Engineer: A helix lysine stands out on our target, a CYTH domain-containing protein from the Parcubacteria group, where it meets both the framework and CDR3 of a nanobody.

Target: MIEKLVRGSEFVGEVKLDDVYYDTPDFVLMKQDKYLRRRNGQFEFKVSTELVINAPIAHYRELTSDGEIREELGLGRGDFEQTVKKAGYKPMVPIKTLRKKYKEGDFNIDIDSADFGHDVAEVELMVEKEEEVQEAVGRIKQFAFSKGFGGKSEEGIRGKVIEYLYRKNHAVYEEIVESWKRLEAAHLRSN

Starting binder: QVQLQESGGGLVQAGGSLRLSCAASGSIFRFDLMGWYRQAPGKQRELVAHSFSNGITNYADSVKGRFTISRDNAKNTVYLQMNSLKPEDTAVYYCNALIWNSFLGLYDYWGQGTQVTVSS

The two are predicted to dock like this:
């Protein structure tokens, strides 16, 4: 199955990802659809935006500088890692991944093998302008069709972090899903 | 269970018009995207039009100016008005609806398809 996705694609390389997701013991960030991750020693923060109506599909900002993350989380000055810990964020979910990277035209394909036994394929299309994002959804689906995927109704495959929680801490997984359902219900009422 | 049901296909002469409908049932979530794809015999399925939840629309170049996508949120239904039809528009037309959620994953729903045949 994965071999069909990358048939005809150029193998670009292989990287090892040492990820640790930070959160409070109650997982307050993930319950808000936010993800603080230390990847190979560097912090990254993925947060959803409030401008859902104006965004076509995915509504996440990915912050990769300490300054941006500090501002978003309201962290004090000083050593960045220490301010994260003082704010109550602890290493909660460790995942090591072997990522095989492929390229075909404008498409980037990552085949991830996580150490807890979850494999995920991701297809990305690099775009330069915001208006190209709407077209990108169609182009990604057509790329998948060309490889023999898609065209039948499918429920989502969990990403690495959510699958980790599903397997390793199912009670927390259920709490996060319930929190997300409440956020969706509140969003519908506000519209 | 989310189910998508297309209707409105059929046989039409070149230059004619058809209006496709797709009703969605069984969803408690608003779809981020609803749209239409088509597949002619021996060809890959291709995008026709997308309608995003924010009102933005996107069309394949081959149908711009001839086809119009619209939504009725109260009926949870998407439409495709097809004007100035050509024989090359002959295909099975599929309704598509998508919900993207980082916790639950990508929910990609497809209808069974409705045949559109345009005679010369």
């Amino acid at each position: 199955m994965i071999e069909k996705l990358v048939r005809g694609s150029e193998f670009v390389g292989e990287v090892k990802l040492d990820d640790v997701y930070y959160d409070t013991p109650d997982f307050v960030l993930m319950k808000q659809d936010k993800y603080l991750r230390r990847r190979n020693g560097q912090f990254e923060f993925k947060v959803s935006t409030e401008l859902v109506i104006n965004a076509p599909i995915a509504h996440y900002r990915e912050l990769t500088s300490d300054g941006e993350i500090r501002e978003e989380l309201g962290l004090g000055r000083g050593d960045f890692e220490q301010t994260v810990k003082k704010a109550g964020y602890k290493p909660m979910v460790p995942i090591k991944t072997l990522r095989k990277k492929y390229k075909e035209g404008d498409f980037n394909i990552d085949i991830d093998s996580a150490d807890f036994g979850h494999d995920v394929a991701e297809v990305e299309l690099m775009v330069e302008k915001e208006e190209e994002v709407q077209e990108a959804v169609g182009r990604i689906k057509q790329f998948a069709f060309s490889k023999g995927f898609g065209g039948k109704s499918e429920e989502g495959i969990r990403g690495k972090v959510i699958e980790y929680l599903y397997r390793k801490n199912h009670a927390v997984y259920e709490e996060i899903v319930e929190s997300w359902k409440r956020l969706e219900a509140a969003h519908l009422r506000s519209n | 269970q989310v189910q998508l049901q297309e209707s409105g296909g059929g046989l039409v002469q070149a230059g004619g018009s058809l209006r496709l409908s797709c009703a969605a049932s069984g969803s408690i979530f608003r779809f981020d995207l609803m749209g239409w794809y088509r597949q002619a015999p021996g060809k890959q399925r291709e995008l026709v039009a997308h309608s995003f939840s924010n009102g933005i629309t996107n069309y394949a170049d081959s149908v711009k100016g001839r086809f119009t996508i619209s939504r009725d949120n109260a009926k949870n239904t998407v439409y495709l008005q097809m004007n100035s039809l050509k024989p090359e528009d002959t295909a099975v037309y599929y309704c598509n609806a998508l919900i993207w959620n980082s916790f639950l994953g990508l929910y990609d729903y497809w209808g069974q398809g409705t045949q559109v045949t345009v005679s010369s």

Analyst: Every structure and binding effect here is inferred by computation, not observed. Numbering is sequential along each chain, and the reference is the best design so far.

Engineer: In binder CDR3, N101 touches target W180, S102 hydrogen-bonds to target D33, Y35 and Y60, and L106 grazes target G156. Is N101R/S102E/L106M favourable?

Analyst: Yes, strongly favourable in prediction, and it becomes the reference. R101 and E102 form salt bridges with target E184 and K46 respectively, while M106 pairs backbones with target I157. Complementary charges probably help, though no swap is isolated.

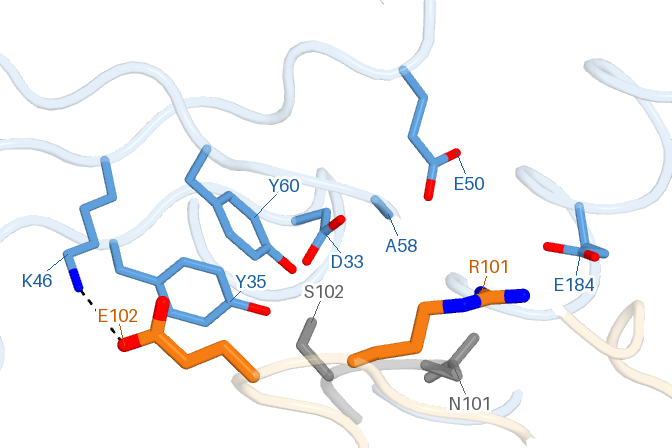
S102E and N101R near target K46 and E184, with old side chains gray, new ones orange and target residues blue. The close-ups each come from a single predicted structure, whose polar contacts are dashed; only those that persist from model to model count as bonds in the text.

Engineer: In CDR3, L98 grazes target V137 and K141, while F103 lies against target Y21, Y35, K46, Y60 and V161. Does L98P/F103M lose affinity?

Analyst: Yes, predicted affinity drops sharply. M103 keeps only target Y35 and V161. Aromatic packing shrinks, and proline may distort the loop's base.

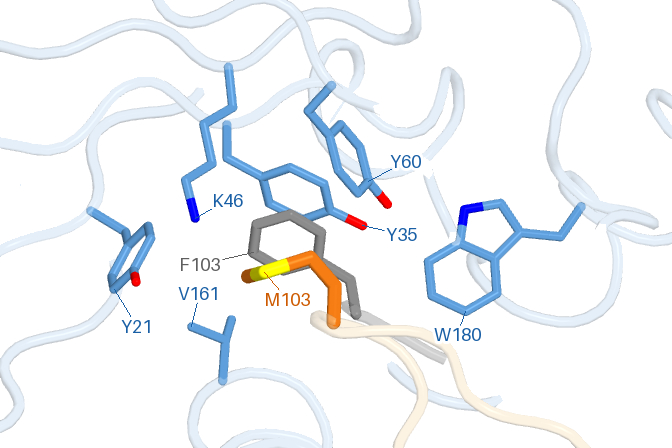
F103M beside target Y21, Y35 and Y60.

Engineer: CDR1's I28 touches target K181, and L98 still skims the target helix. How would I28G/L98F compare?

Analyst: Its predicted affinity is higher, so both swaps carry forward. G28 makes little contact, while F98 rests on target V137 and K141, plausibly filling space that leucine leaves open.

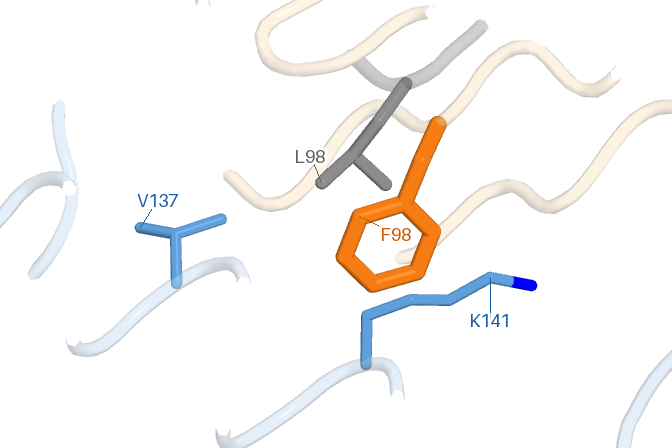
L98F beside target V137 and K141.

Engineer: G28 grazes target K181 and E184, CDR2's H50 touches target Q142, and F103 meets target Y35, K46, N54 and Y60. Would G28E/H50T/F103W be an upgrade?

Analyst: No, a large predicted downgrade. No reliable pose emerges, so contacts cannot explain it.

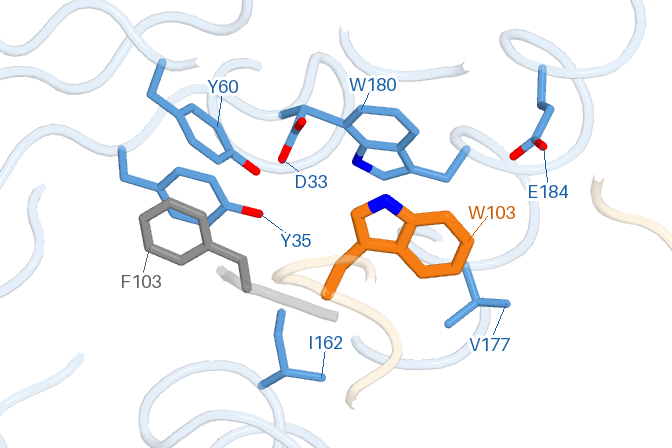
F103W near target Y35, Y60 and W180.

Engineer: Binder N54 in CDR2 touches target Q134. In CDR3, E102 pairs with target K46, and L104 meets target N54 and W180. Does N54D/E102V/L104Y retain, exceed or fall short of the reference's binding?

Analyst: It is predicted to fall far short, with uncertain placement. Removing the charge that faces target K46 is one possible cause.

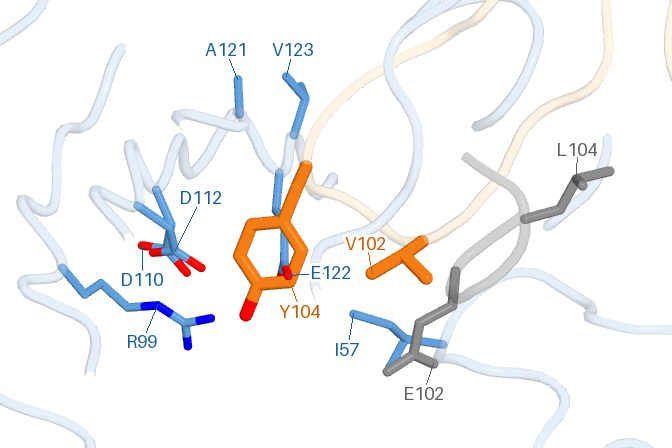
L104Y and E102V laid onto the earlier pose, near target I57 and E122.

Engineer: CDR2's S53 grazes target Q134, E102 pairs with target K46, and CDR3's Y107 covers target G156 and R158. Does S53N/E102L/Y107V strengthen or weaken the complex?

Analyst: It greatly weakens the modelled complex. The binder shifts, bringing L102 to target W180 and V107 to target E154, while N53 has no stable partner. Losing the salt bridge and the ring may unseat CDR3.

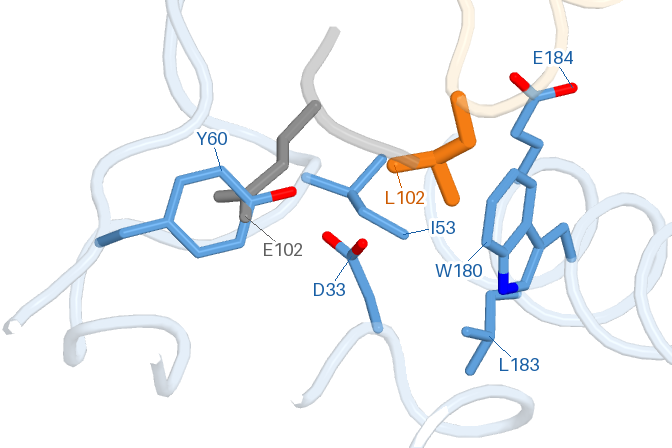
E102L near target W180 and E184, with the old binder laid onto the new pose.

Engineer: Binder N54 touches target Q134, R101 engages target I53, N54 and E184, and F103 sits against target Y35 and Y60. Is N54L/R101Y/F103V favourable?

Analyst: No, it is predicted to be highly unfavourable. Without a dependable pose, blaming the loss of arginine's salt bridge is only a guess.

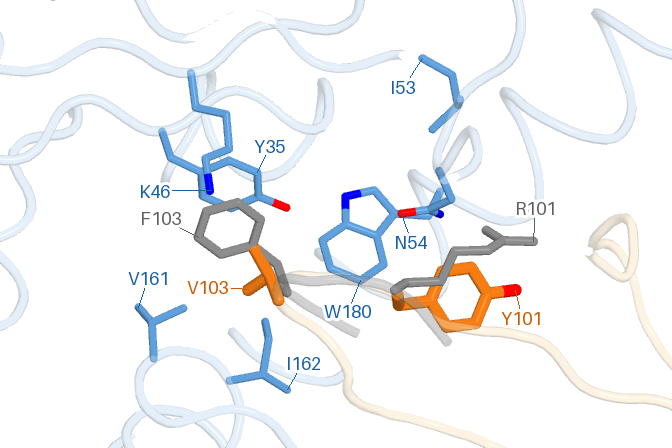
F103V and R101Y near target Y35, I53 and W180.

Engineer: S53 skims target Q134, while L104 touches target W180 and bonds through its backbone to target N54. Does S53K/L104Q lose affinity?

Analyst: Yes, the computed loss is large. K53 only brushes target A55 to I57. Q104 keeps target W180 and hydrogen-bonds to target D33, but binder R101 loses its salt bridge, which may outweigh that gain.

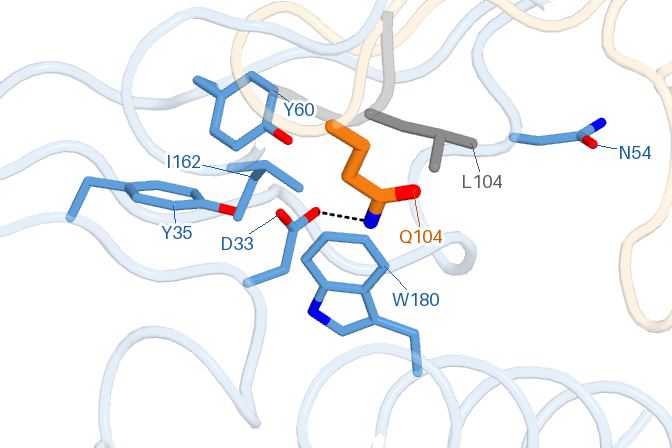
L104Q beside target D33 and W180.

Engineer: CDR1's S27 grazes target K181, F103 meets the target tyrosines, and Y107 covers target G156 and R158. How would S27R/F103M/Y107R compare?

Analyst: Expected affinity is much lower. In a shifted pose, R27 lacks a steady partner, M103 moves toward target V177 and W180, and R107 pairs with target E155. That salt bridge apparently cannot replace the earlier packing.

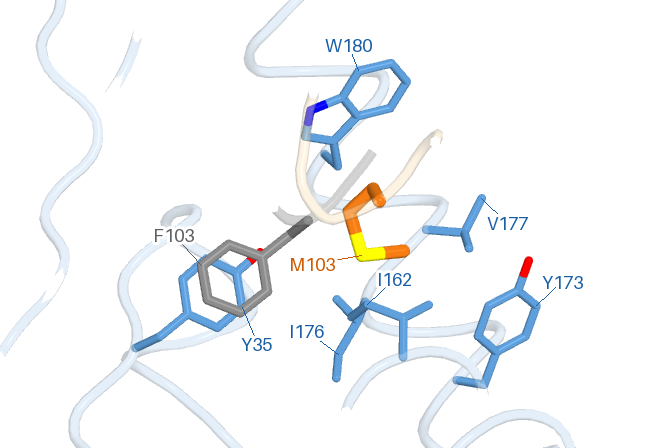
F103M near target V177 and W180, with the old binder laid onto the new pose.

Engineer: F103 and Y107 start from those same contacts, and CDR3's D108 pairs with target K141. Would F103M/Y107F/D108E be an upgrade?

Analyst: No, a predicted downgrade. M103 touches target Y35, Y60 and W180, F107 keeps its packing, and E108 keeps the salt bridge. However, framework Y37 and R45 lose contact with target K141 and G151 respectively, perhaps because the longer acid displaces the binder.

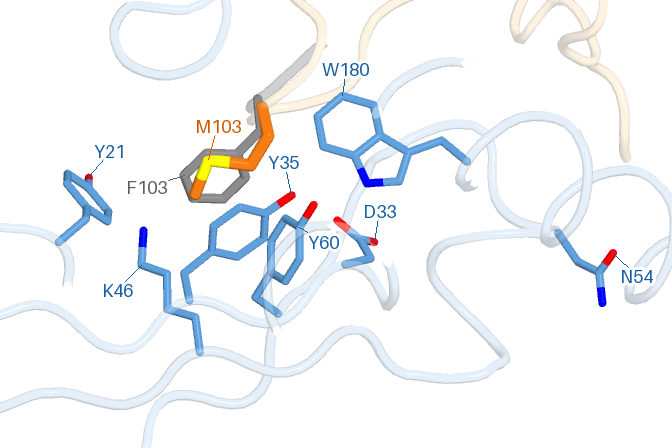
F103M among target Y35, Y60 and W180.

Engineer: In CDR3, N96 hydrogen-bonds to target K141, F98 rests on target V137 and K141, and Y109 grazes target E154. Does N96E/F98W/Y109L retain the reference's binding?

Analyst: It falls far short in prediction and has no trustworthy placement. Crowding around target K141 is conceivable, but no contacts establish it.

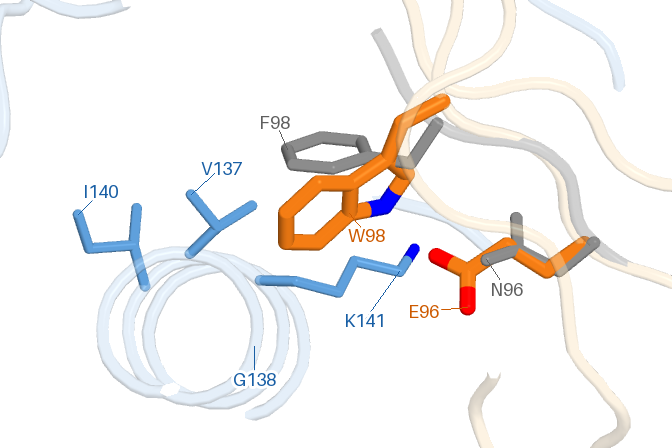
F98W and N96E laid onto the earlier pose, near target V137 and K141.

Engineer: H50 touches target Q142, and E102 meets target K46 and I57. Does H50K/E102D strengthen or weaken the complex?

Analyst: It weakens the predicted complex severely, leaving the pose unresolved. Aspartate may be too short to reach target K46, though the new lysine could equally be responsible.

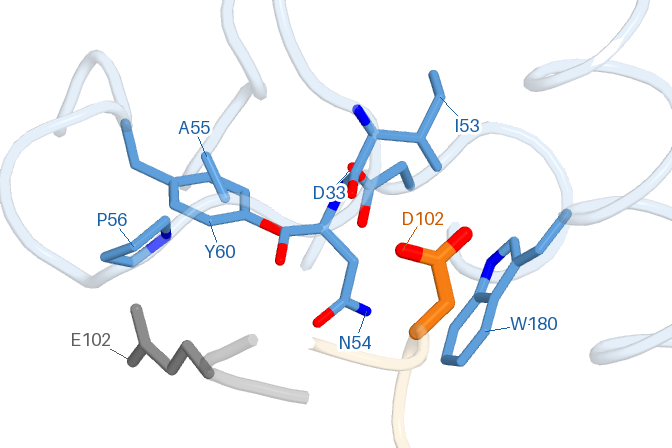
E102D laid onto the earlier pose, near target N54 and Y60.

Engineer: S53 grazes target Q134, F103 lies against target Y35, K46 and Y60, and Y107 covers target G156 and R158. Is S53L/F103S/Y107F favourable?

Analyst: Yes, it is computed to be favourable and becomes the reference. L53 meets target I53 and N54, F107 preserves the ring's contacts, and S103 hydrogen-bonds to target D33, Y35 and Y60, as S102 does in the starting binder. A small hydroxyl seems to suit these polar groups, though the gain belongs to the swaps jointly.

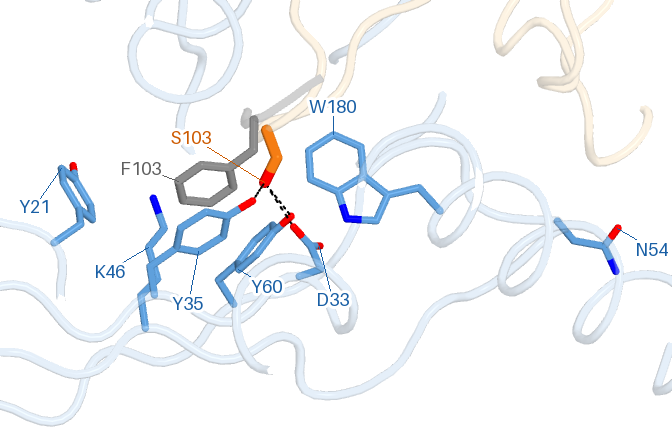
F103S among target D33, Y35 and Y60.

Engineer: In CDR2, F52 touches target Q134 and G138, and I56 skims target Q134. L104 meets target G159 and W180. Does F52T/I56M/L104W lose affinity?

Analyst: No, predicted affinity is roughly preserved, and the reference stays. M56 meets target Q134 and E135, and W104 adds a hydrogen bond to target D33. But T52 packs less, and binder N96, R101 and S103 each lose a polar contact, so gains and losses may cancel.

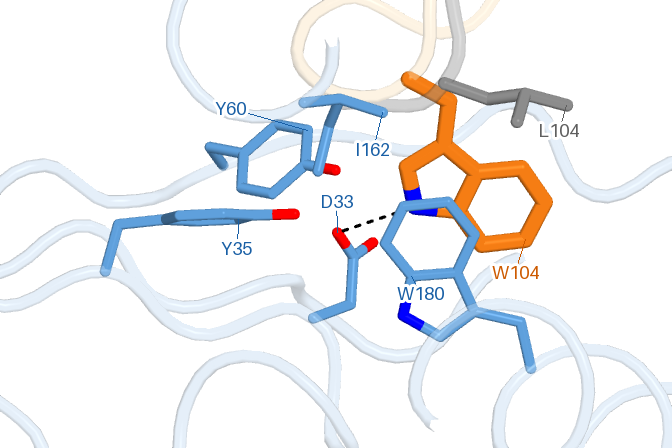
L104W beside target D33 and W180.

Engineer: In CDR2, I56 skims target Q134 and N58 has no stable partner. CDR3's W100 touches target I57 and I140 and bonds to the backbone of target V123. How would I56G/N58E/W100L compare?

Analyst: Predicted affinity is higher, and the swaps are kept. G56 and E58 make no lasting contact, while L100 nestles against target V137 and I140. Leucine may fit that hydrophobic helix face better, but its contribution is not isolated.

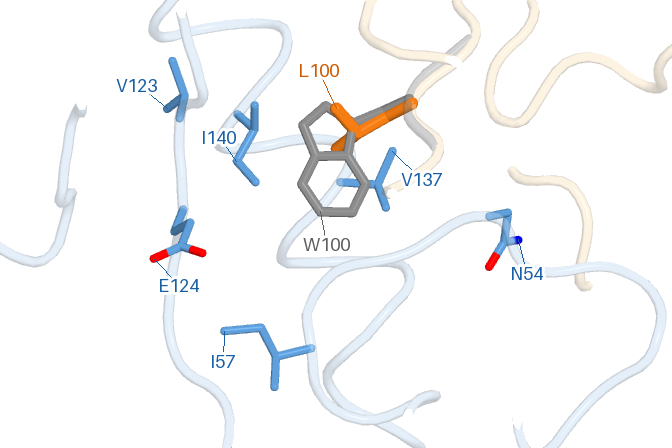
W100L near target V123, V137 and I140.

Engineer: Which design is best overall?

Analyst: The one combining I28G/S53L/I56G/N58E/L98F/W100L/N101R/S102E/F103S/L106M/Y107F, which is predicted to bind far better than the start.

Final binder: QVQLQESGGGLVQAGGSLRLSCAASGSGFRFDLMGWYRQAPGKQRELVAHSFLNGGTEYADSVKGRFTISRDNAKNTVYLQMNSLKPEDTAVYYCNAFILRESLGMFDYWGQGTQVTVSS

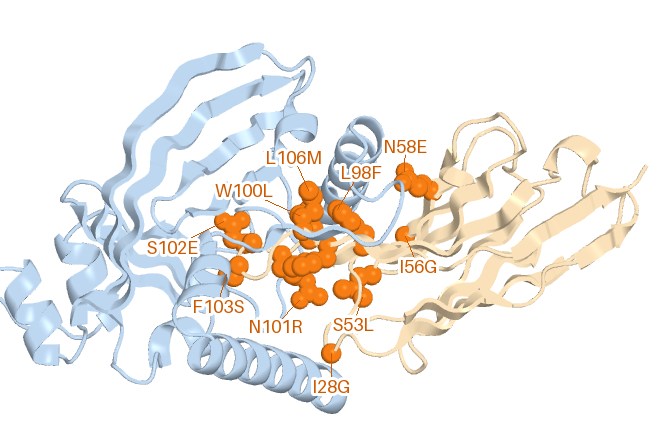
The whole final complex, with the target pale blue, the binder pale orange and side chains that differ from the start as orange spheres.

Engineer: What does this target want from a binder?

Analyst: The predictions favour a CDR3 with well-placed charges: R101 for target E184, E102 for target K46, and D108, supported by N96, for target K141. They favour a small hydroxyl at binder 103 facing target D33, Y35 and Y60.

Around these polar contacts they favour hydrophobic packing: F98 and L100 around target V137, F29 and L104 on target W180, and framework Y37 and W110 on target F145. Along the target strand from E155 to R158, the binder supplies a ring at 107 and backbone bonds from 106 and 108.

They argue against shortening or neutralising E102, replacing R101, or removing the ring at 107. Every variant with methionine, valine or tryptophan at 103, or proline or tryptophan at 98, also fares worse. Since all swaps come in groups, these preferences remain inferences.